The target was the Derepression protein of Salmonella enterica.

Target sequence: MANRKPRHTHADAQRIHTHTEIDRRLFRAERLVRCMYFEAISDSSPVAELCMSSVLSYLADDLRDLRKLTEKSRQ

Starting nanobody, numbered sequentially along its chain: QVQLVESGGGMVQPGGSLRLSCAASGFNFDEYAMSWVRRAPGKGPEWVSTIFAFVGLKNYADSVKGRFTISRDNAKNTLYLQMNSLKPEDTALYYCAALDSETGYRHWGQGTQVTVSS

Computed backbone of the complex, before any changes:
Amino acid sequence: MANRKPRHTHADAQRIHTHTEIDRRLFRAERLVRCMYFEAISDSSPVAELCMSSVLSYLADDLRDLRKLTEKSRQ
Amino acid sequence: QVQLVESGGGMVQPGGSLRLSCAASGFNFDEYAMSWVRRAPGKGPEWVSTIFAFVGLKNYADSVKGRFTISRDNAKNTLYLQMNSLKPEDTALYYCAALDSETGYRHWGQGTQVTVSS
Repeated sequence: MANRKPRHTHADAQRIHTHTEIDRRLFRAERLVRCMYFEAISDSSPVAELCMSSVLSYLADDLRDLRKLTEKSRQ
Repeated sequence: QVQLVESGGGMVQPGGSLRLSCAASGFNFDEYAMSWVRRAPGKGPEWVSTIFAFVGLKNYADSVKGRFTISRDNAKNTLYLQMNSLKPEDTALYYCAALDSETGYRHWGQGTQVTVSS
């Protein structure tokens, strides 16, 4: 039996890619926030204090990109 | 079962270098923030460095900035600490730690001894 074209059209493939990227960014952002939360409540750990600005900068950029992806998926 | 096994410690003269390794198993290594913590004789634990999951962010205690480099190889489930320009005050038992960001539980290895002495 000959190989067939993928079931997905170009539009379908692009939609699947966008949803996969949204899921990856959500998972990454949640895990980073939870890591910082647990470091912040940990006795004598300096990690939250020393890393807060760097982590917040990454989250702000990641959430901005995520917002753009969700706007794109509604179109 | 979570396991963390440190290696690479030893005796070295001041100014020397060592690379510590921490082999991890029993969890999804690439999803965990990883840290090095050291305990000098008669002292409490001192945080050395952390490398975060996913984003590659790193930070160091002031006492080791510019001399130590933390890194990870997710394909080998291994955490590293490159230690250069070692000083006698770096003498300690060095532990690898992994933070489970789902539960907040921190896993520890048994440690590897670093001794810096003339």

All structures were computed, and every verdict on binding came from a prediction of the interface, not from a measurement.

The first candidate changed the starting nanobody by p.Phe54Tyr + p.Leu99Tyr + p.Gly104Ser. Phe54, in CDR2, had rested against target Phe27, Arg28 and Arg31. In CDR3, Leu99 had met target Cys35, Phe38 and Glu39, while Gly104 had grazed Phe38. The candidate came out far behind in the prediction, so the starting design remained the template, the best design so far and the basis for further replacements. No reliable pose emerged. Placing polar hydroxyls at packing positions may have been costly, but no single replacement could be blamed.

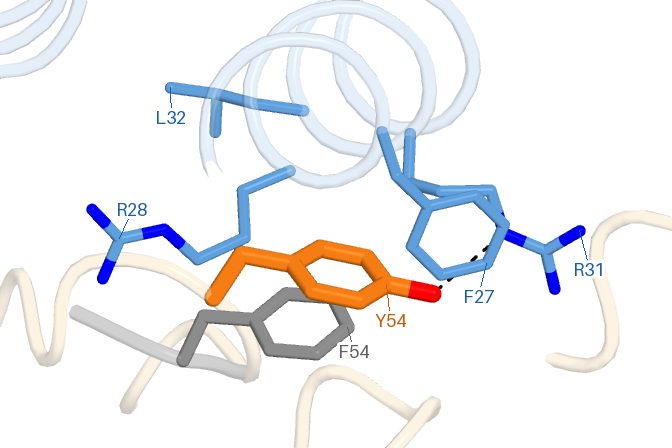
Binder p.Phe54Tyr, with the old side chain gray, the new one orange, and target Phe27, Arg28, Arg31 and Leu32 blue. Throughout, dashed lines are the polar contacts of just the one model drawn; a bond that most other predictions lack is treated as absent in the text.

The second candidate, p.Leu99Asn + p.Gly104Leu, altered the same CDR3 positions beside target Phe38. It was predicted to weaken binding greatly and could not be placed with confidence. Asparagine is close to leucine in size, but its amide needs hydrogen-bond partners, which an aromatic ring supplies poorly.

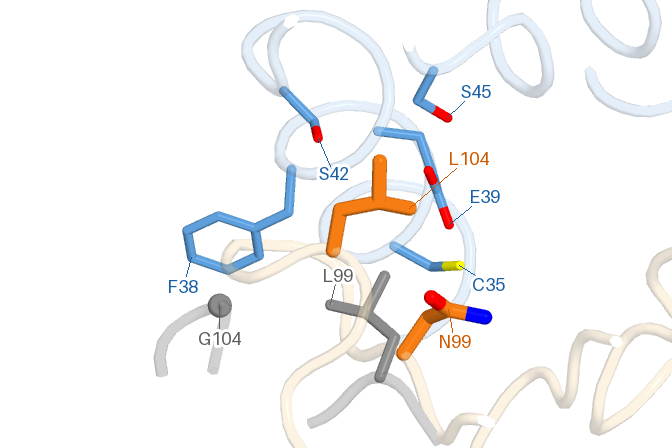
Binder p.Leu99Asn + p.Gly104Leu, laid onto the template's pose near target Cys35, Phe38 and Glu39.

Next came p.Val55Ala + p.Leu57Tyr + p.Ser101Gly. The binder's Val55 had touched target Tyr58, and its Leu57 had touched target Ser54 and Val55. Its Ser101 had hydrogen-bonded to target Arg31, formed a backbone hydrogen bond with Arg34, and lain against Arg34 and Cys35. The prediction put this candidate far behind, with no dependable pose. Reshaping the CDR2 surface and loosening CDR3 with a glycine were both plausible causes.

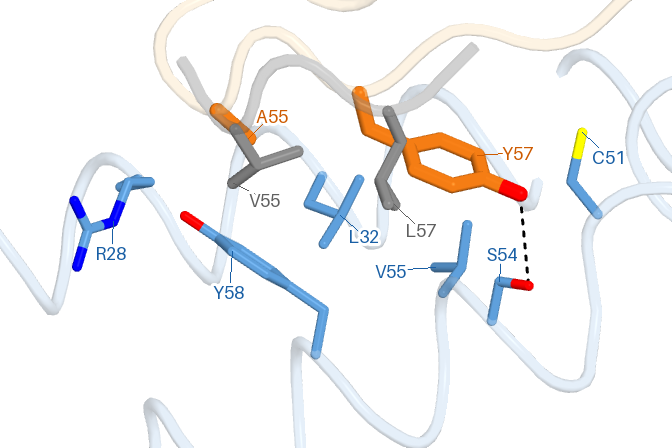
Binder p.Val55Ala + p.Leu57Tyr near target Leu32, Ser54, Val55 and Tyr58.

In p.Leu99Asn + p.Arg106Thr, the leucine beside target Phe38 was replaced together with a CDR3 arginine that had formed a salt bridge with target Glu39. Predicted binding weakened sharply, and the complex was left uncertain. Threonine is short and uncharged, so the pair probably gave up a charge interaction as well as nonpolar packing.

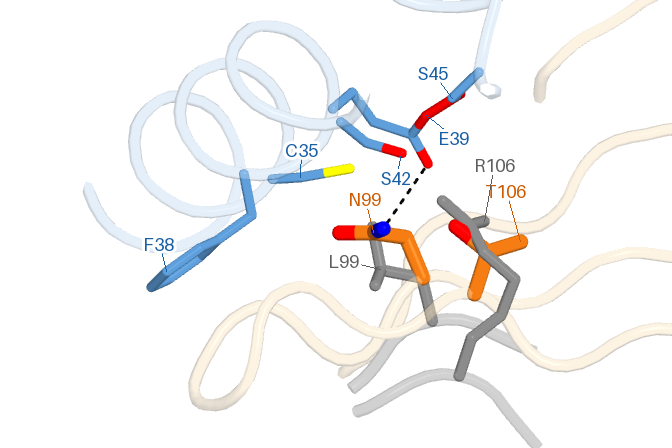
Binder p.Leu99Asn + p.Arg106Thr with target Cys35, Phe38, Glu39 and Ser42.

The fifth candidate carried p.Phe52Tyr + p.Ser101Phe + p.Gly104Lys. Phe52 of CDR2 had sat among target Leu32, Cys35, Met36, Cys51 and Val55, while Ser101 and Gly104 had bordered target Arg34 and Phe38, respectively. This design fell far behind in the prediction and yielded no trustworthy contacts. A hydroxyl may have suited the nonpolar surroundings of Phe52 poorly, although the larger CDR3 residues could also have been responsible.

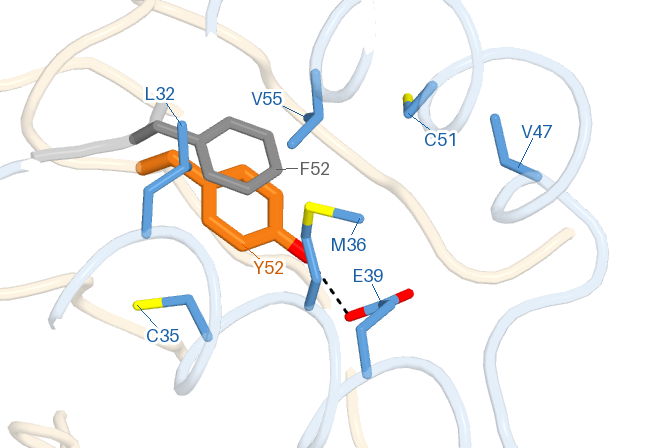
Binder p.Phe52Tyr among target Leu32, Cys35, Met36, Cys51 and Val55.

The replacements p.Asp100Tyr + p.Ser101Asn changed an aspartate that had only brushed target Phe38 and the serine that had bonded with target Arg31 and Arg34. Much weaker binding was predicted. Without a credible pose, crowding of CDR3 against the target helix was only a possible explanation.

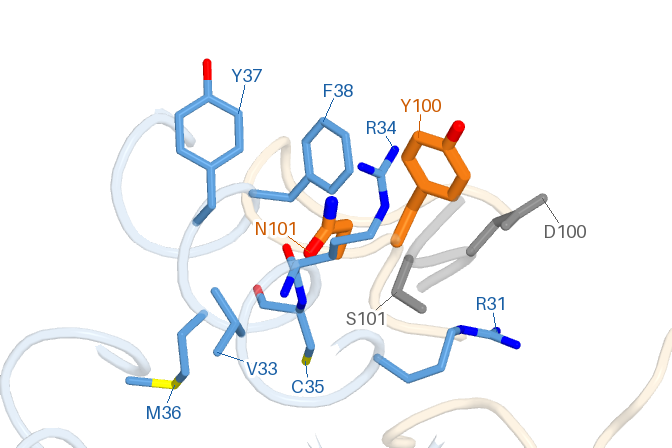
Binder p.Asp100Tyr + p.Ser101Asn, superimposed on the template's pose by target Arg31, Arg34 and Phe38.

The seventh candidate combined p.Glu31Arg + p.Thr103Ile + p.Gly104Asn. Glu31, in CDR1, had leaned on target Phe27 and formed a salt bridge with target Arg31; the other two residues had skimmed target Phe38. It came out behind in the prediction, though by less than the earlier candidates. Its placement was unresolved, but an arginine facing the target's arginine would be expected to turn attraction into repulsion.

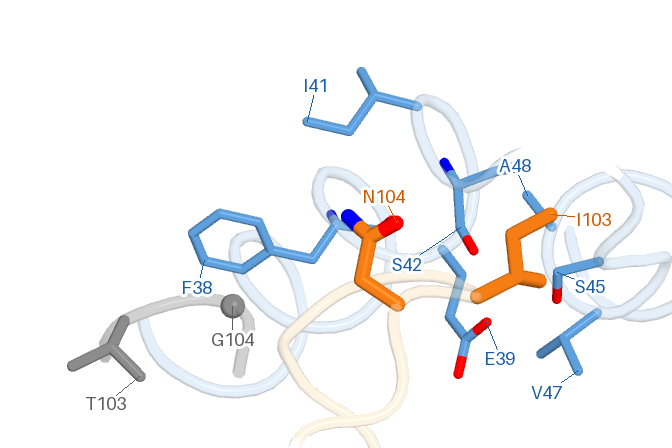
Binder p.Thr103Ile + p.Gly104Asn, laid onto the template's pose near target Phe38, Glu39 and Ser42.

With p.Ser101Gln + p.Glu102Asp + p.Gly104Val, the same serine and glycine changed alongside binder Glu102, which had packed and paired its charge with target Arg31 and made a backbone hydrogen bond with Arg34. A large loss of binding was predicted, and no convincing complex formed. Since aspartate preserved the charge, the added bulk at binder positions 101 and 104 seemed the likelier cause.

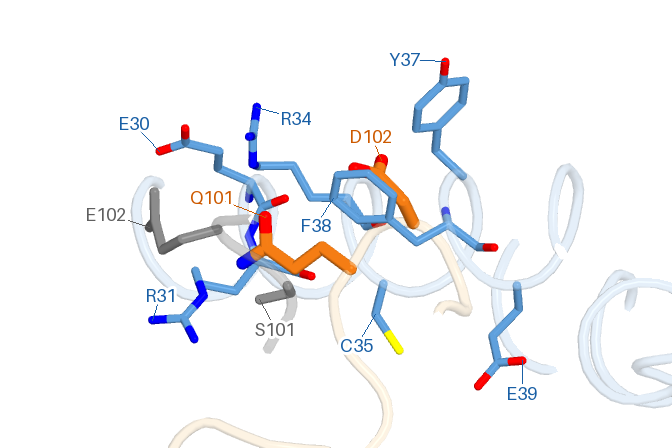
Binder p.Ser101Gln + p.Glu102Asp, overlaid on the template's pose beside target Arg31, Arg34 and Cys35.

The ninth candidate was p.Leu57Ile + p.Glu102Asp. The leucine had lain against target Ser54 and Val55, and the glutamate had engaged target Arg31 and Arg34. This pair came out ahead in the prediction and became the template. Ile57 kept the leucine's partners, while Asp102 retained only the salt bridge to target Arg31. Elsewhere, binder Val55 reached target Leu32, binder Glu31 lost its salt bridge, and binder Asn59 stopped touching target Cys51. The branched isoleucine may have settled CDR2 more favorably, but the contacts did not clearly explain the gain. Aspartate at 102 was evidently acceptable in this company.

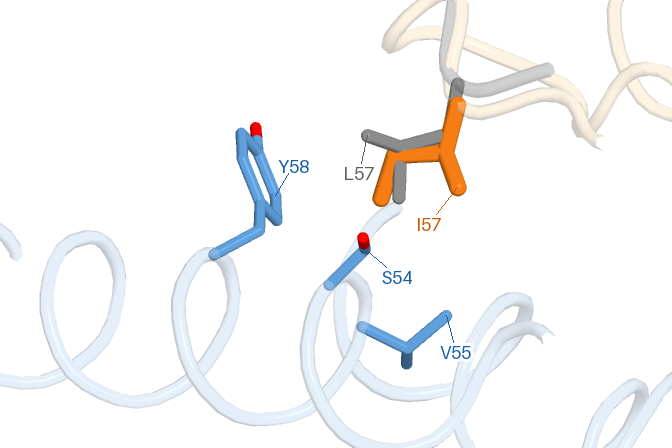
Binder p.Leu57Ile beside target Ser54, Val55 and Tyr58.

On this template, p.Leu99Ser + p.Asp100Gly + p.Gly104Lys replaced the leucine that had met target Cys35, Phe38 and Glu39, plus two residues at the fringe of Phe38. Binding was predicted to weaken greatly, with no reliable pose. A polar residue at binder position 99 was again a suspect, as was a more flexible loop.

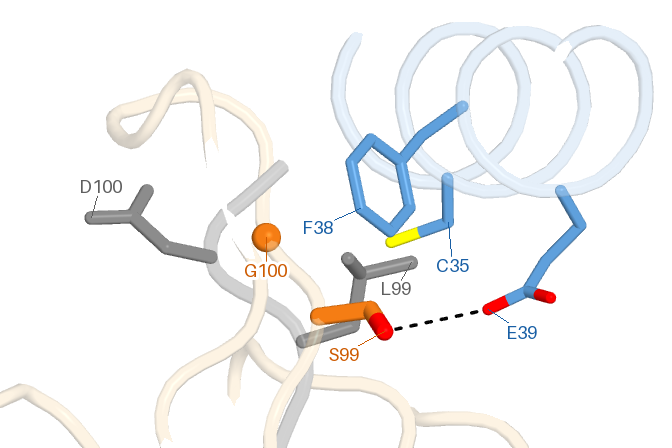
Binder p.Leu99Ser + p.Asp100Gly with target Cys35, Phe38 and Glu39.

The next pair was p.Glu31Ser + p.Ser101Arg. In the template, Glu31 had touched target Phe27 and made a backbone hydrogen bond with target Arg31, while Ser101 had bonded to that arginine and rested on target Arg34 and Cys35. The candidate ended far behind in the prediction. Its contacts could not be established, but removing a negative charge and adding a positive one near the target's arginines was probably unfavorable.

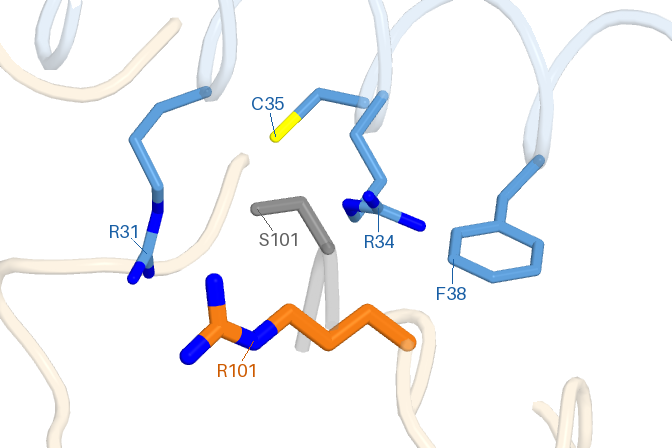
Binder p.Ser101Arg near target Arg31, Arg34, Cys35 and Phe38.

The twelfth candidate, p.Glu31Ile + p.Gly56Asp + p.Ser101Val, changed the same two neighbors of target Arg31, along with a CDR2 glycine that had no lasting target contact. It was predicted to strengthen binding, and all three replacements entered the template. Ile31 lay against target Phe27 and Arg31 and kept the backbone hydrogen bond. Val101 traded the serine's hydrogen bond for packing against target Arg31, while still touching Arg34 and Cys35. Asp56 found no steady partner, and binder Asn59 regained target Cys51. Arginine has a hydrocarbon stem beneath its charged tip, which may explain why branched nonpolar residues suited this patch, although their separate contributions were unknown.

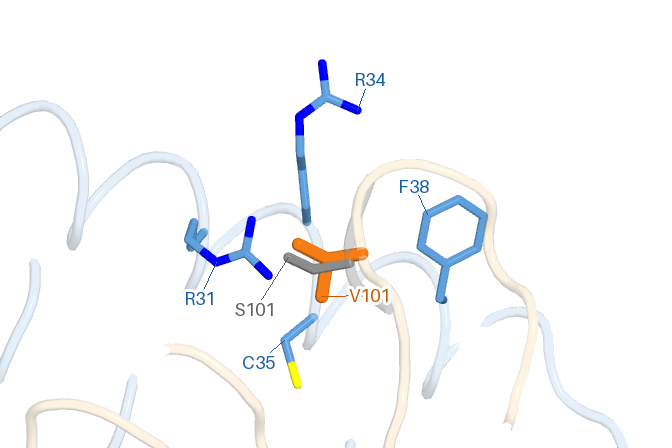
Binder p.Ser101Val near target Arg31, Arg34, Cys35 and Phe38.

In p.Gly104Phe + p.Tyr105Arg, the glycine had scarcely reached target Phe38 and the tyrosine had made no persistent contact. The candidate came out about level in the prediction, so the template was kept. Phe104 spread over target Arg34, Tyr37 and Phe38, and Arg105 grazed Phe38. Binder Arg106 gained contact with target Phe38 and a hydrogen bond to Ser42. Binder Val101 gained a backbone hydrogen bond with target Arg34 but left Arg31, and binder Leu99 left target Cys35. The gains and losses may have cancelled.

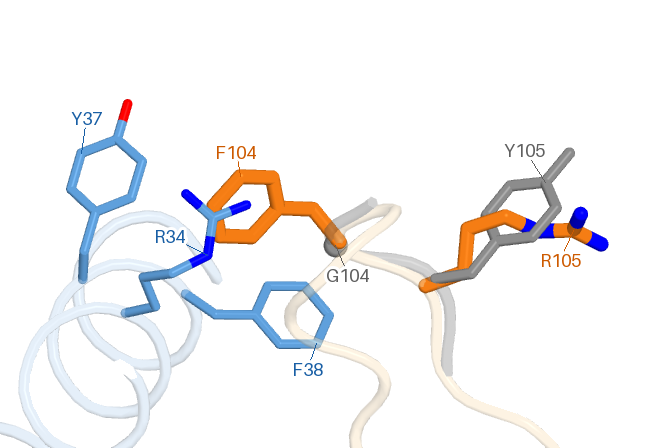
Binder p.Gly104Phe + p.Tyr105Arg with target Arg34, Tyr37 and Phe38.

The CDR2 replacements p.Thr50Val + p.Phe52Gly followed. Thr50 had touched target Val47, and Phe52 had nestled among target Leu32, Cys35, Met36, Val47, Cys51 and Val55. Predicted binding weakened greatly. Val50 preserved the threonine's contact, but Gly52 held none steadily, and binder Val55 lost target Leu32. Removal of the ring was the likeliest cause, since glycine has no side chain to fill a hydrophobic hollow.

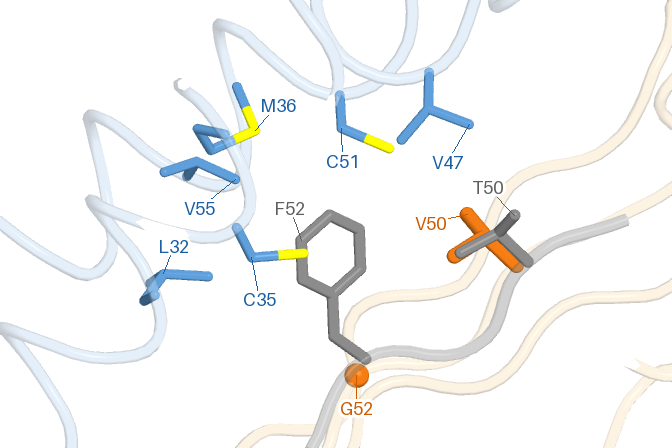
Binder p.Thr50Val + p.Phe52Gly among target Leu32, Met36, Val47 and Cys51.

The fifteenth candidate carried p.Phe54Leu + p.Leu99Ala. The phenylalanine had covered target Phe27, Arg28 and Arg31, and the leucine target Cys35, Phe38 and Glu39. The prediction placed it ahead, and it became the template. Leu54 kept the ring's partners, whereas Ala99 touched only target Phe38, and binder Val101 lost target Arg31. In CDR2, Val55 gained target Arg28, Ile57 gained target Tyr58, and Asp56 formed a backbone hydrogen bond with that tyrosine. Smaller side chains that stayed nonpolar may have let CDR2 sit closer, though neither replacement was tested alone.

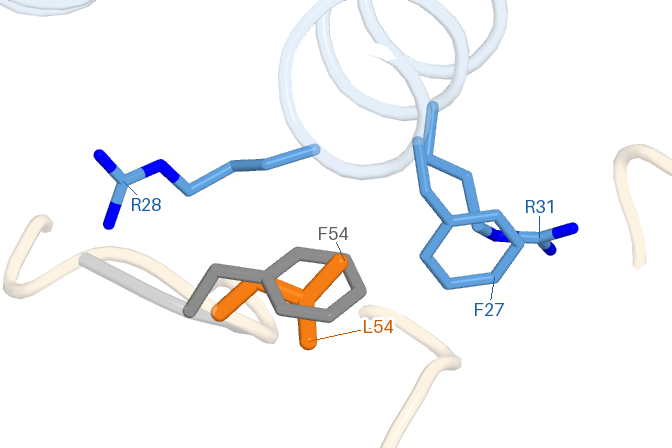
Binder p.Phe54Leu beside target Phe27, Arg28 and Arg31.

Then came p.Ile31Gln + p.Asp100Leu + p.Arg106Phe. Ile31 had rested on target Phe27 and Arg31, and Asp100 had brushed target Phe38. Arg106 had touched that same ring, with a salt bridge to target Glu39 and a hydrogen bond to Ser42. The candidate came out far behind in the prediction and lacked a dependable pose. Phenylalanine could supply neither of the arginine's polar interactions, and glutamine may have undone the nonpolar fit in CDR1.

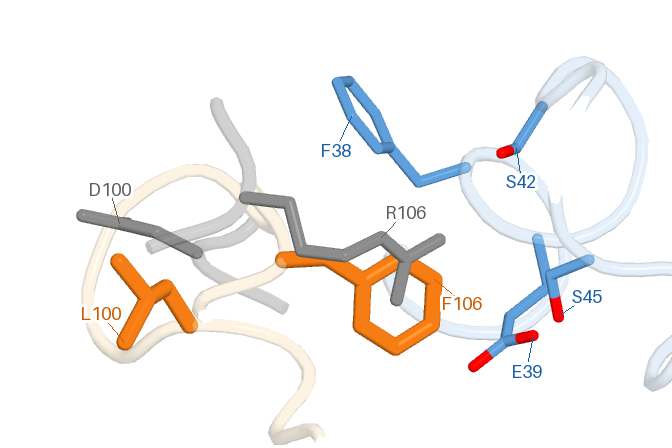
Binder p.Asp100Leu + p.Arg106Phe with target Phe38, Glu39 and Ser42.

The replacements p.Ala99Phe + p.Gly104Ile enlarged an alanine that had packed against target Phe38 and a glycine that had grazed it. They were predicted to weaken binding greatly, and the template stood. Phe99 touched target Cys35 and Phe38, and Ile104 also met Phe38. However, binder Leu54 lost target Arg31, binder Val101 lost target Phe38, and binder Arg106 lost its hydrogen bond to target Ser42. The extra bulk probably displaced other parts of the interface.

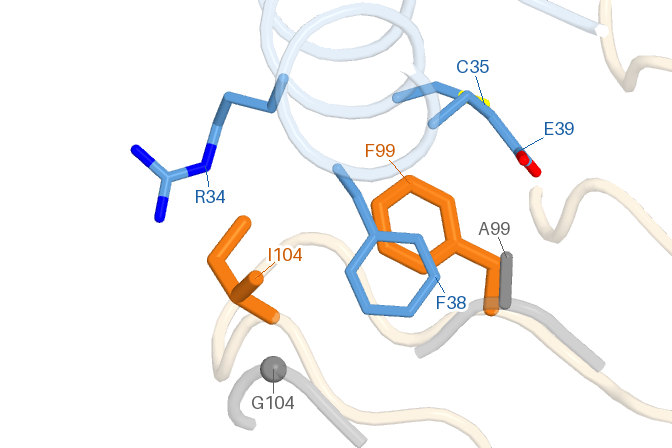
Binder p.Ala99Phe + p.Gly104Ile near target Arg34, Cys35, Phe38 and Glu39.

The best design overall was therefore the fifteenth candidate, which had accumulated p.Glu31Ile + p.Phe54Leu + p.Gly56Asp + p.Leu57Ile + p.Leu99Ala + p.Ser101Val + p.Glu102Asp. It came out far ahead of the starting nanobody in the prediction, with a confidently modelled interface.

Final sequence: QVQLVESGGGMVQPGGSLRLSCAASGFNFDIYAMSWVRRAPGKGPEWVSTIFALVDIKNYADSVKGRFTISRDNAKNTLYLQMNSLKPEDTALYYCAAADVDTGYRHWGQGTQVTVSS

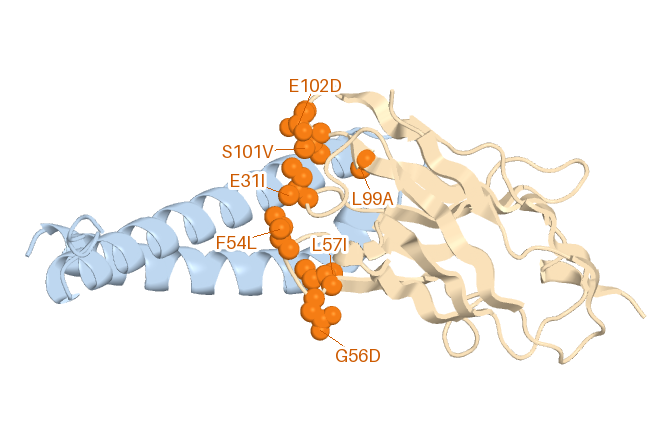
The whole final complex, with the target pale blue, the binder pale orange, and side chains that differ from the start as orange spheres.

Against this helical target, the predictions favored a largely nonpolar binding face. Binder Phe52 filled the patch around target Leu32, Met36 and Cys51. Beside it, framework Trp47 covered target Pro46, Val47 and Leu50, binder Thr50 touched target Val47, and binder Asn59 hydrogen-bonded to the backbone of target Leu50, although Trp47 and Asn59 were never varied. Aliphatic side chains were favored around this center: Ile31 and Leu54 against target Phe27 and Arg31, binder Val55 and Ile57 against target Tyr58, and compact Ala99 and Val101 against target Phe38. Complementary charges completed the interface, with binder Asp102 facing target Arg31 and Arg34, and binder Arg106 facing target Glu39.

The predictions disfavored candidates that replaced the binder's Phe52 or Arg106, put a polar or aromatic residue at its position 99, or brought arginine to its positions 31 or 101. No candidate that enlarged binder Gly104 came out ahead. Because replacements always came in groups, these preferences were inferences, but together they pointed to modestly sized nonpolar side chains around a retained aromatic anchor, with charges opposite to those of the target.